The target is a DUF4397 domain-containing protein from Romboutsia.

Target sequence: MRNFNENYSLVRALHAVVGEDVVDIYLNGSPFFYNVQFTDFTPYVYVPEGAYTVEVFPRDQKENPIATGKMEIKPGELMTIAITGESDKTIDILPIEEEMEIPTGNKSRVRFIHLVPNGKSVDILLDKEMVLEDVEYKEVTPYTDIDPKTYQVDVVLNENGQLIRQIRVTINPGRVYSFYALGNKPNFQIFQSLDGATFMI

Starting minibinder sequence: MEEEFKKLEETEDFFEWLDLLFEIVEENGKDEKVIERLASILYEELMEYEKNKKRVLMFIMARLNQDKDNPKFERFRELFVAYLKQ

Predicted complex (target, then binder):
């Protein structure tokens, strides 16, 4: 039996910067994520706990990062590092902590994350029932438990109810999902992502 | 080849060991005997953990997922998943 260090965490990245094609992401000067395209999620990698400087570069560049940020990785965490914003404008590094526990009782767990820069706040409806209200840019909603099935998801503007996006999504039992709104206003794209806790089943 | 397995056996840190194991898989993805041996080694290591087994499996599955589209890992993944389902 090997020495299992519980101080490691699982970390992935999400490239949500409008107007940037491909980026590389460095943690403490080491390249952790390479060749990340807009709207791409990287695989999770194991990263020791600690304080990190995050630097984002256009692909194949090692000087003049387009974004720099600091974050702390706690022991035993699951995390998505979202790079969000607009090329040649404000670009932010948003660490998003993930739920470690799988829901019980044949349930699943979902949340919504608004990463459309300059996007107005939205409401989220599942099967025409409002479940989230006034979700703003860079907001990470709390997780909520839902029944596994296929839902119609409506994303509407909070200010006037205008339909922005309608999609159908399937929720499988015993899963933890995050739904990411990415892209340019007003045309949101919704990406259904499995969170890292789901690997435990 | 036996030098690589000896290095793997001598590695005490779990994450260093896991990285090395996956390097050997990548280099030998079409050698059925090597891949079967590595899948067995990985499964036997997992089964030695008690309280941490679920977390250890989480890291193993995350590492497998990093290469889900790489054909060099396809056979290894099939064999390891088969061990999990027994």
């Amino acid at each position: 039996m090997r020495n299992f260090n519980e101080n490691y965490s699982l970390v992935r990245a999400l490239h949500a910067v409008v107007g940037e094609d491909v980026v590389d992401i460095y943690l403490n000067g080491s390249p952790f994520f390479y060749n990340v395209q807009f709207t791409d999620f990287t695989p999770y990698v194991y990263v020791p706990e600690g304080a990190y400087t995050v630097e984002v570069f256009p692909r194949d560049q090692k000087e003049n990062p387009i974004a720099t940020g600091k974050m702390e990785i706690k022991p035993g965490e699951l995390m998505t590092i979202a790079i969000t914003g607009e090329s040649d404008k404000t670009i932010d590094i948003l660490p998003i902590e993930e739920e470690m526990e799988i829901p019980t009782g044949n349930k699943s767990r979902v949340r919504f994350i608004h990463l459309v820069p300059n996007g107005k706040s939205v409401d989220i409806l599942l099967d025409k029932e409002m479940v989230l209200e006034d979700v703003e840019y860079k907001e990470v909603t709390p997780y909520t438990d839902i029944d596994p099935k296929t839902y119609q998801v409506d994303v509407v503007l909070n200010e006037n109810g205008q339909l922005i996006r309608q999609i159908r999504v399937t929720i499988n039992p015993g899963r933890v999902y995050s739904f990411y709104a990415l892209g340019n206003k007003p045309n949101f794209q919704i990406f259904q992502s499995l969170d890292g806790a789901t690997f435990m089943i | 080849m036996e030098e690589e397995f000896k290095k793997l056996e001598e590695t005490e840190d779990f994450f260093e060991w896991l990285d090395l194991l996956f390097e050997i898989v990548e280099e030998n993805g079409k050698d059925e005997k090597v891949i079967e041996r590595l899948a067995s080694i990985l499964y036997e290591e997992l089964m030695e953990y008690e309280k941490n087994k679920k977390r250890v499996l989480m890291f193993i599955m995350a590492r497998l997922n990093q290469d889900k589209d790489n054909p060099k890992f396809e056979r290894f993944r099939e064999l390891f998943v088969a061990y999990l389902k027994q």

All structures and binding outcomes here come from computation, and none has been measured.

The first mutant changes the binder's E to S at position 45 and E to I at position 48, both in helix 3. It is predicted to bind the target far more loosely than the starting design. E45 lies against the target's M1 and R2, with a salt bridge to R2 and a hydrogen bond to its backbone, whereas the short, neutral serine holds no lasting contact. I48 still touches M1 but cannot make the glutamate's hydrogen bond to its backbone. Losing these polar anchors probably explains the drop, and the starting design stays.

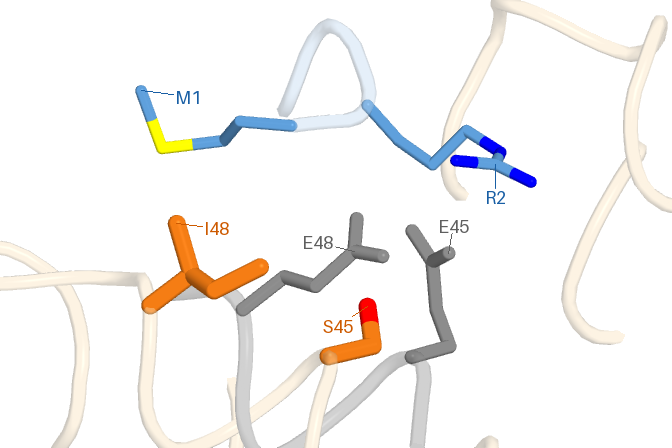
E to S at position 45 and E to I at position 48 beside target M1 and R2, with old side chains in gray, new ones in orange and target residues in blue. Throughout, dashed lines are the polar contacts of just the one model drawn; the description keeps to bonds found in a majority of the models.

Next come E to D at position 9, in helix 1, and Y to E at position 49, in the loop after helix 3. For this binder, the pair is predicted to hinder binding. D9 keeps its backbone hydrogen bond to target R2 and adds a salt bridge, but E45 loses its own salt bridge to that arginine. Y49 rests on target M1 and F4 and hydrogen bonds to the R2 backbone, while E49 only grazes M1 and F4. A carboxylate seems a poor replacement for a ring among these greasy side chains.

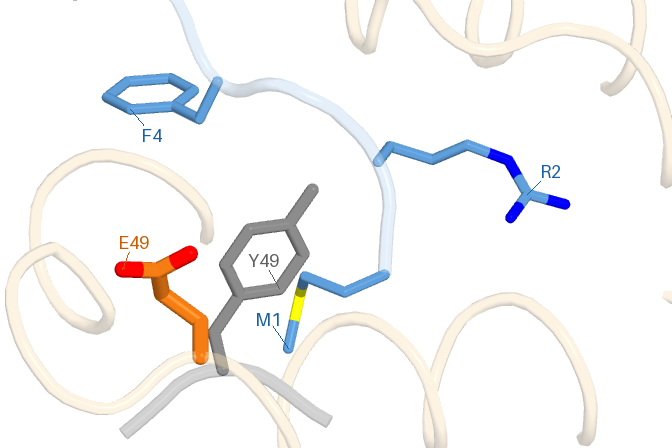
Y to E at position 49, with target M1, R2 and F4.

With E to N at position 9 and Y to L at position 49, the binder is expected to bind much less avidly. The complex cannot be modelled reliably, so the new contacts are unknown. Position 9 binds target R2 through its backbone, which asparagine could also do. Leucine lacks the ring and hydroxyl of Y49, which suggests that hydrophobicity alone may not be enough there.

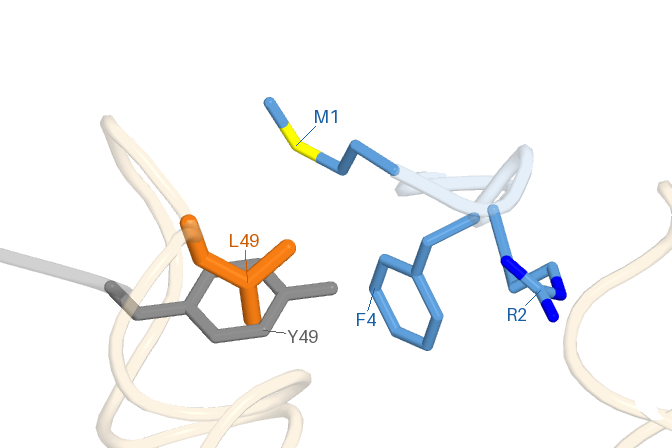
Y to L at position 49, with target M1, R2 and F4.

In helix 2, F to W at position 14 and L to Q at position 18 give far looser predicted binding, again without a dependable pose. F14 sits against target R2 and F4 while its backbone pairs with that of N3, and L18 leans on target Y46. Tryptophan may crowd the first site, and glutamine offers less nonpolar surface at the second.

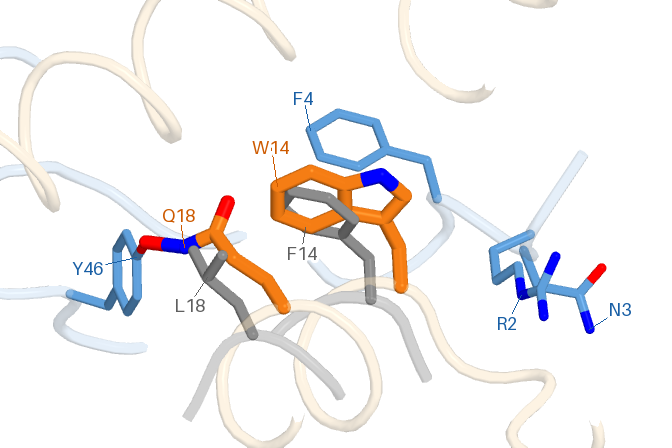
F to W at position 14 and L to Q at position 18, with target R2, N3, F4 and Y46.

The combination of F to V at position 14 and R to K at position 63, in helix 4, is predicted to hinder binding severely. No trustworthy placement emerges. R63 only brushes target Y46 and lysine keeps its charge, so suspicion falls on valine, which is short, branched and unlikely to cover target R2 and F4 as a ring does.

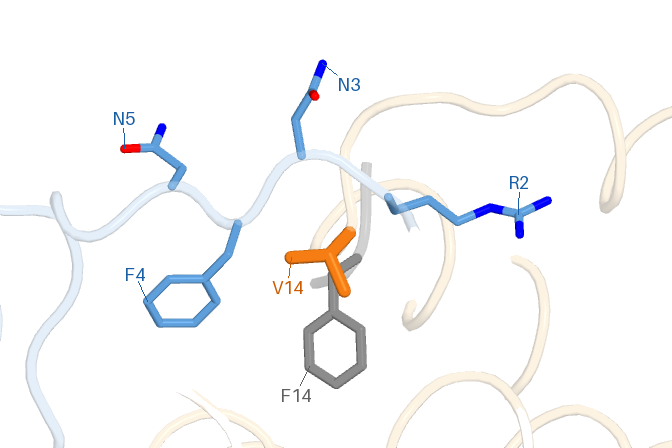
F to V at position 14, with target R2, N3, F4 and N5.

With E to Q at position 48 and K to R at position 54, the binder is predicted to bind more avidly. Q48 keeps both the packing and the backbone hydrogen bond at target M1, so that contact needs no charge. In helix 4, K54 rests on target M200, whereas R54 hydrogen bonds to the backbone of target M100 and A197. The guanidinium group, well suited to bridging carbonyls, is a plausible source of the gain, although neither substitution is tested alone. Binder M61 also picks up target M200, while Q66 stops packing on target P43. This becomes the best design so far, and both substitutions carry forward.

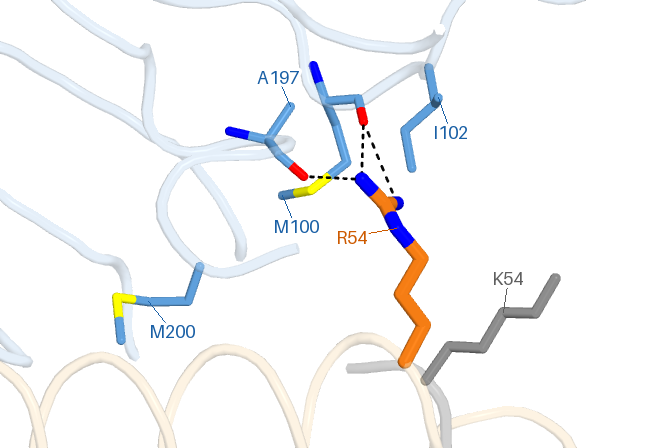
K to R at position 54, with target M100, I102, A197 and M200.

On that background, F to V at position 14 and N to R at position 52, in helix 4, make the modelled binding much looser. The binder's position is left uncertain. Besides removing the F14 ring, the mutant replaces a compact asparagine that touches target F4 and hydrogen bonds to E6. Arginine could in principle pair with E6, but nothing here shows that it does.

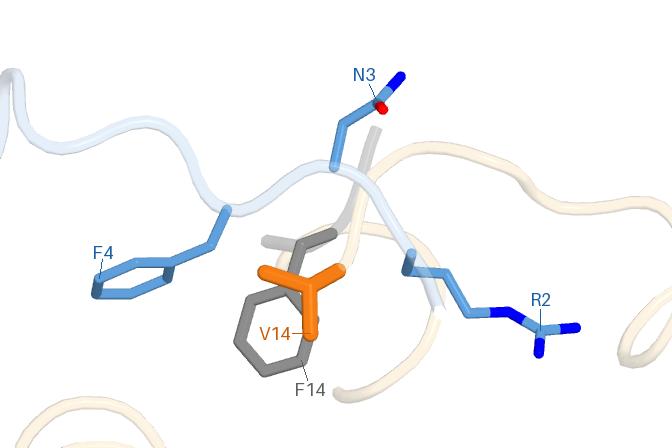
F to V at position 14, with target R2, N3 and F4.

For this binder, E to Q at position 12, in the loop before helix 2, and A to Q at position 62, in helix 4, are predicted to hinder binding greatly. Q12 preserves the backbone pairing with target N3. Q62 extends from target L10 to Y44 and F199, and binder K51 gains a salt bridge to target E6. However, binder L18 and R63 come away from target Y46, and M61 trades target M200 for F199. The contacts do not clearly explain so large a drop, though a bulky polar group may fit badly against L10.

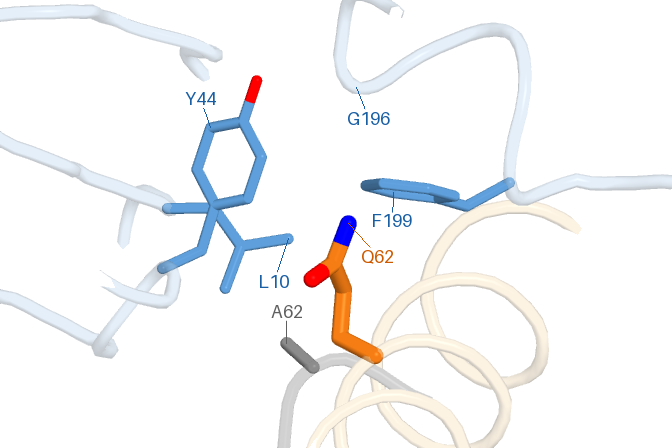
A to Q at position 62, with target L10, Y44, G196 and F199.

With E to R at position 9 and E to M at position 45, the binder is expected to bind far less avidly. R9 hardly meets target R2, and M45 lies against it with no salt bridge or hydrogen bond. Binder L8 loses its backbone bond to R2, and L18 and D19 let go of target Y46. Removing two acids and adding a base probably makes the site unwelcoming to the target's arginine.

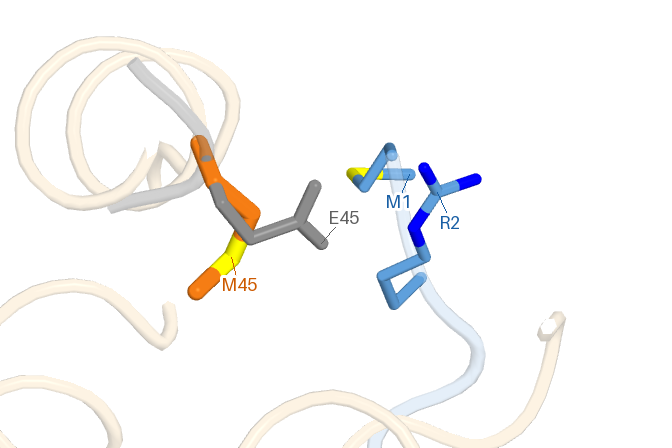
E to M at position 45, with target M1 and R2.

Changing L to E at position 8, in helix 1, and F to Y at position 14 gives much looser predicted binding. The binder shifts on the target, and neither new residue keeps a stable contact. The backbone bonds from binder L8, E9 and T11 to target R2 disappear, as does the pairing of E12 with target N3. The added hydroxyl may not fit, or the new charge may unsettle helix 1.

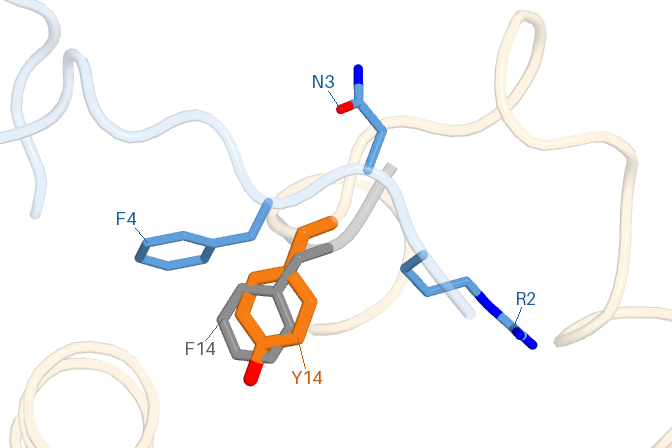
F to Y at position 14, with target R2, N3 and F4.

In helix 4, R to K at position 54 and R to L at position 55 are predicted to hinder binding sharply. The model finds no convincing arrangement. Reverting position 54 removes the guanidinium that bonds to the backbone of target M100 and A197. The starting design holds a pose with K54, however, so replacing R55, which lies against target F4, likely adds to the damage.

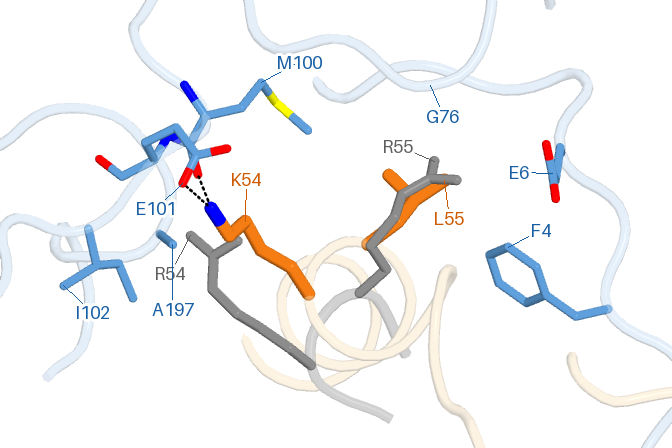
R to K at position 54 and R to L at position 55, with target F4, E6, G76, M100, E101, I102 and A197.

With F to W at position 15, in helix 2, and M to E at position 61, in helix 4, the binder is predicted to bind less avidly. W15 keeps the phenylalanine's packing on target F4, Y8 and Y46 and adds hydrogen bonds to N5. E61 still touches target M200, now bringing a charge to a nonpolar neighbor. Elsewhere, binder D19, N52 and Q66 lose their hydrogen bonds to target Y46, E6 and Y44, respectively, which may outweigh the local gain.

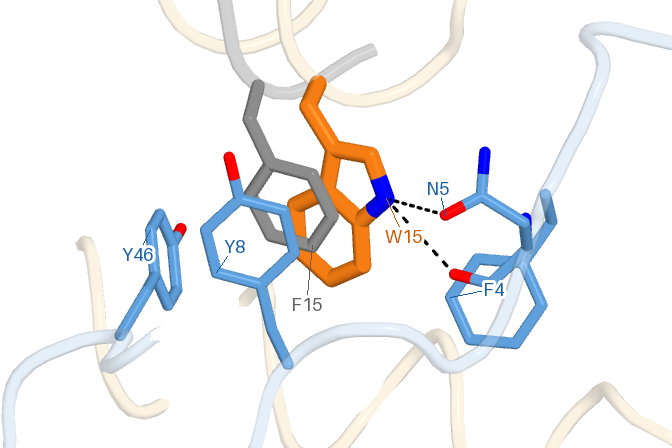
F to W at position 15, with target F4, N5, Y8 and Y46.

The loop substitutions E to Y at position 12 and D to Y at position 13 loosen the modelled binding. Y12 keeps the backbone pairing with target N3 and adds a further hydrogen bond, and both rings lie against N3, which D13 scarcely touches. Meanwhile, binder F15 leaves target N5 and N52 loses its bond to target E6. Covering a small polar residue with rings may earn little, and removing two acids near target R2 may carry a cost.

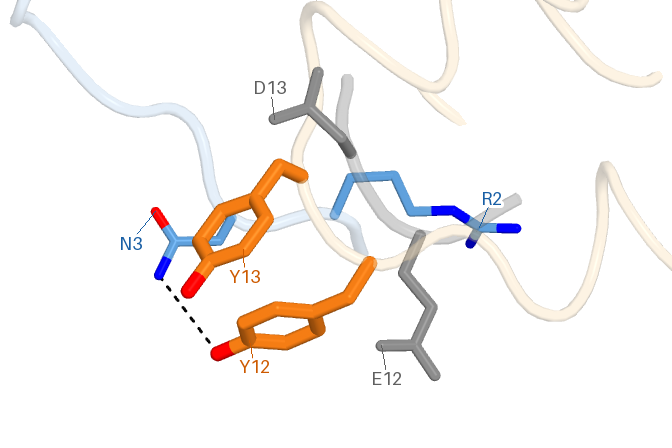
E to Y at position 12 and D to Y at position 13, with target R2 and N3.

For this binder, L to Y at position 18 and M to L at position 58, in helix 4, are predicted to help binding. Y18 stays on target Y46, now offering an aromatic partner. M58 touches target L10, L78 and M100, whereas L58 keeps M100 and turns to A197, F199 and M200, a nonpolar patch that suits a branched aliphatic side chain. Binder D19 now packs on target Y46 as R63 leaves it, and K51 and N52 add a salt bridge and packing, respectively, at target E6. Either substitution could be responsible, and both carry forward in the new best design so far.

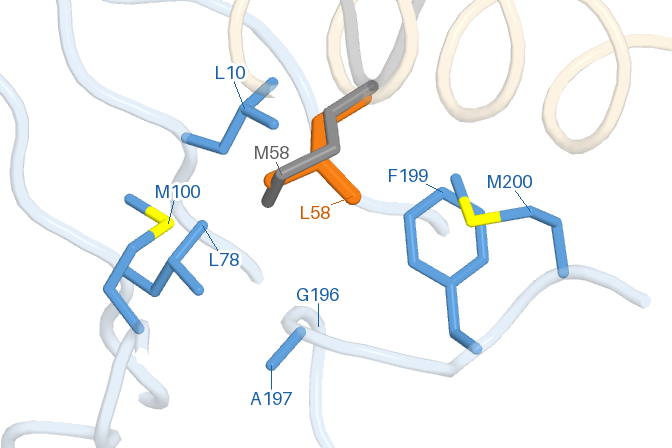
M to L at position 58, with target L10, L78, M100, G196, A197, F199 and M200.

With F to E at position 15 and N to R at position 52, the binder is expected to bind far less avidly. No reliable complex is obtained. F15 nestles among target F4, N5, Y8 and Y46, a largely aromatic site where burying a carboxylate should be costly. Arginine may also be too long for the place N52 occupies against target F4 and E6.

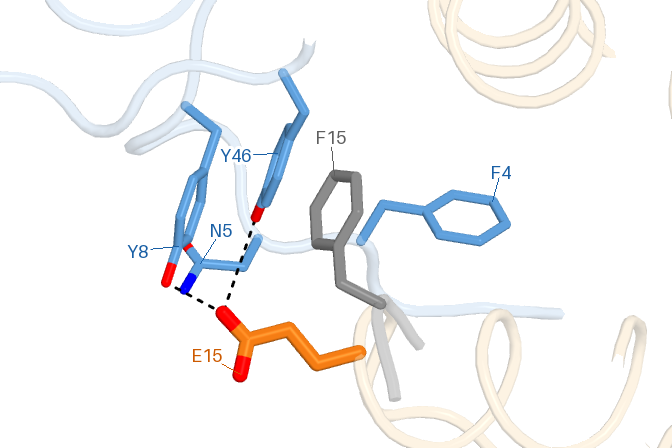
F to E at position 15, with target F4, N5, Y8 and Y46.

The pair N to L at position 52 and L to F at position 58 also gives much looser predicted binding, with the pose unresolved. Leucine cannot reproduce the asparagine's hydrogen bond to target E6. Phenylalanine is suitably nonpolar, but its rigid ring may not fit where L58 meets target M100, A197, F199 and M200.

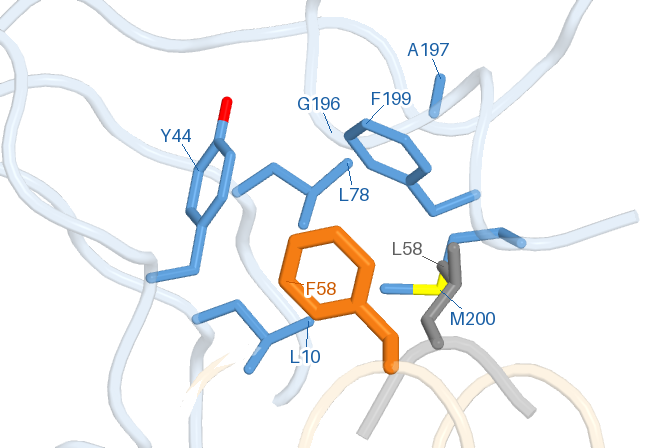
L to F at position 58, with target L10, Y44, L78, G196, A197, F199 and M200.

For this binder, F to L at position 14 and Y to N at position 49 are predicted to hinder binding heavily. The model cannot place the mutant with any assurance. Both original rings touch target F4, with F14 also covering R2 and Y49 covering M1, so the smaller replacements probably leave the target's N-terminal segment poorly supported.

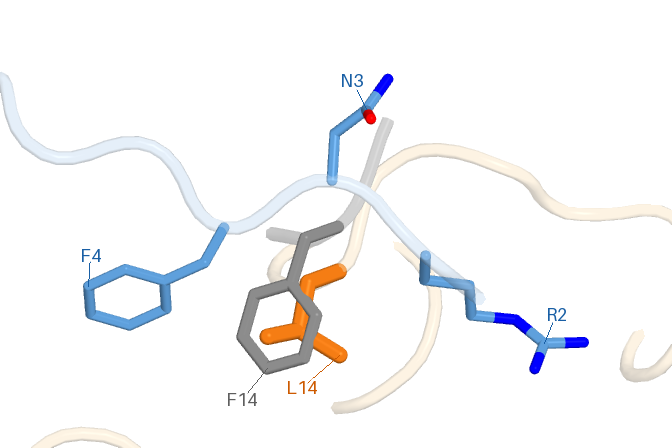
F to L at position 14, with target R2, N3 and F4.

With N to D at position 52 and R to H at position 55, the binder is predicted to bind much less avidly. D52 still touches target F4, but sets a negative charge beside E6 where asparagine makes a hydrogen bond. In the best design so far, R55 hydrogen bonds to the backbone of target E6 and Y8, while H55 only packs against F4, E6 and G76. Binder A62 also loses target L10 and F199. Repulsion and the lost hydrogen bonds probably both contribute.

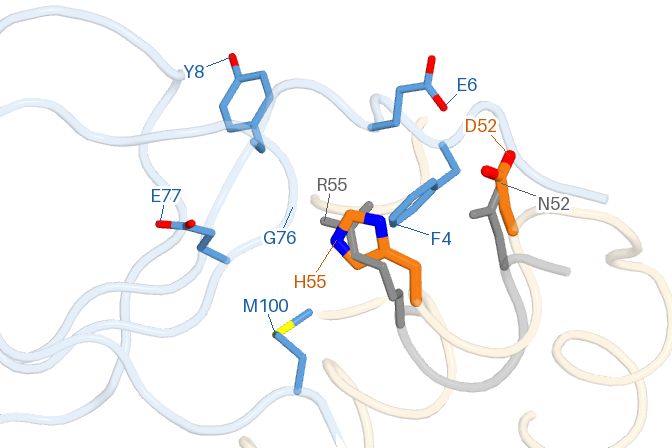
N to D at position 52 and R to H at position 55, with target F4, E6, Y8, G76, E77 and M100.

The best design overall carries L to Y at position 18, E to Q at position 48, K to R at position 54 and M to L at position 58. It is predicted to bind far better than the starting design, and its interface is modelled with confidence.

Final sequence: MEEEFKKLEETEDFFEWYDLLFEIVEENGKDEKVIERLASILYEELMQYEKNKRRVLLFIMARLNQDKDNPKFERFRELFVAYLKQ

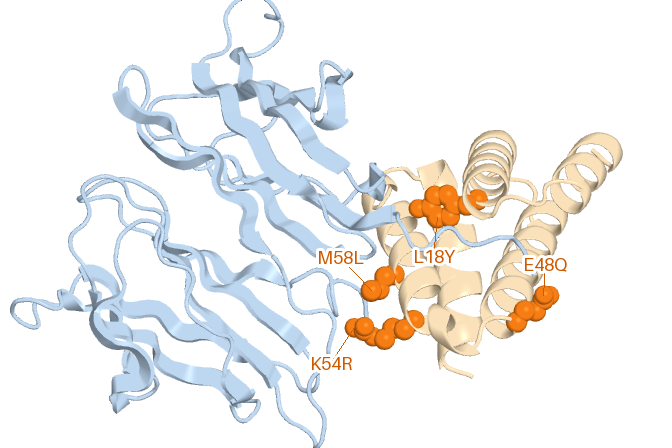
The final complex, with the target in pale blue, the binder in pale orange and the side chains that differ from the start as orange spheres.

Because every mutant pairs two substitutions, the preferences at single positions are inferences. The predictions favor a binder that grips the target's N-terminal segment. The backbone at binder positions 8, 9, 11, 12 and 14 holds target R2 and N3, an acid at 45 pairs with R2, and a hydrogen-bonding side chain such as Q48 meets M1. Binder F14, F15, Y49 and F59 surround target F4, while F15, Y18, D19 and F59 engage target Y46.

Along helix 4, the predictions favor a neutral amide at 52 beside target E6, and arginines at 54 and 55 that reach the target's backbone. The target's hydrophobic surface around L10, M100, F199 and M200 appears to suit leucine at 58, methionine at 61 and a small alanine at 62. They disfavor replacing F14 or Y49, even with similar residues, removing the acid beside target R2, and placing an acid against target E6 or among the aromatic rings. Larger side chains that add local contacts are also best avoided when established contacts elsewhere give way.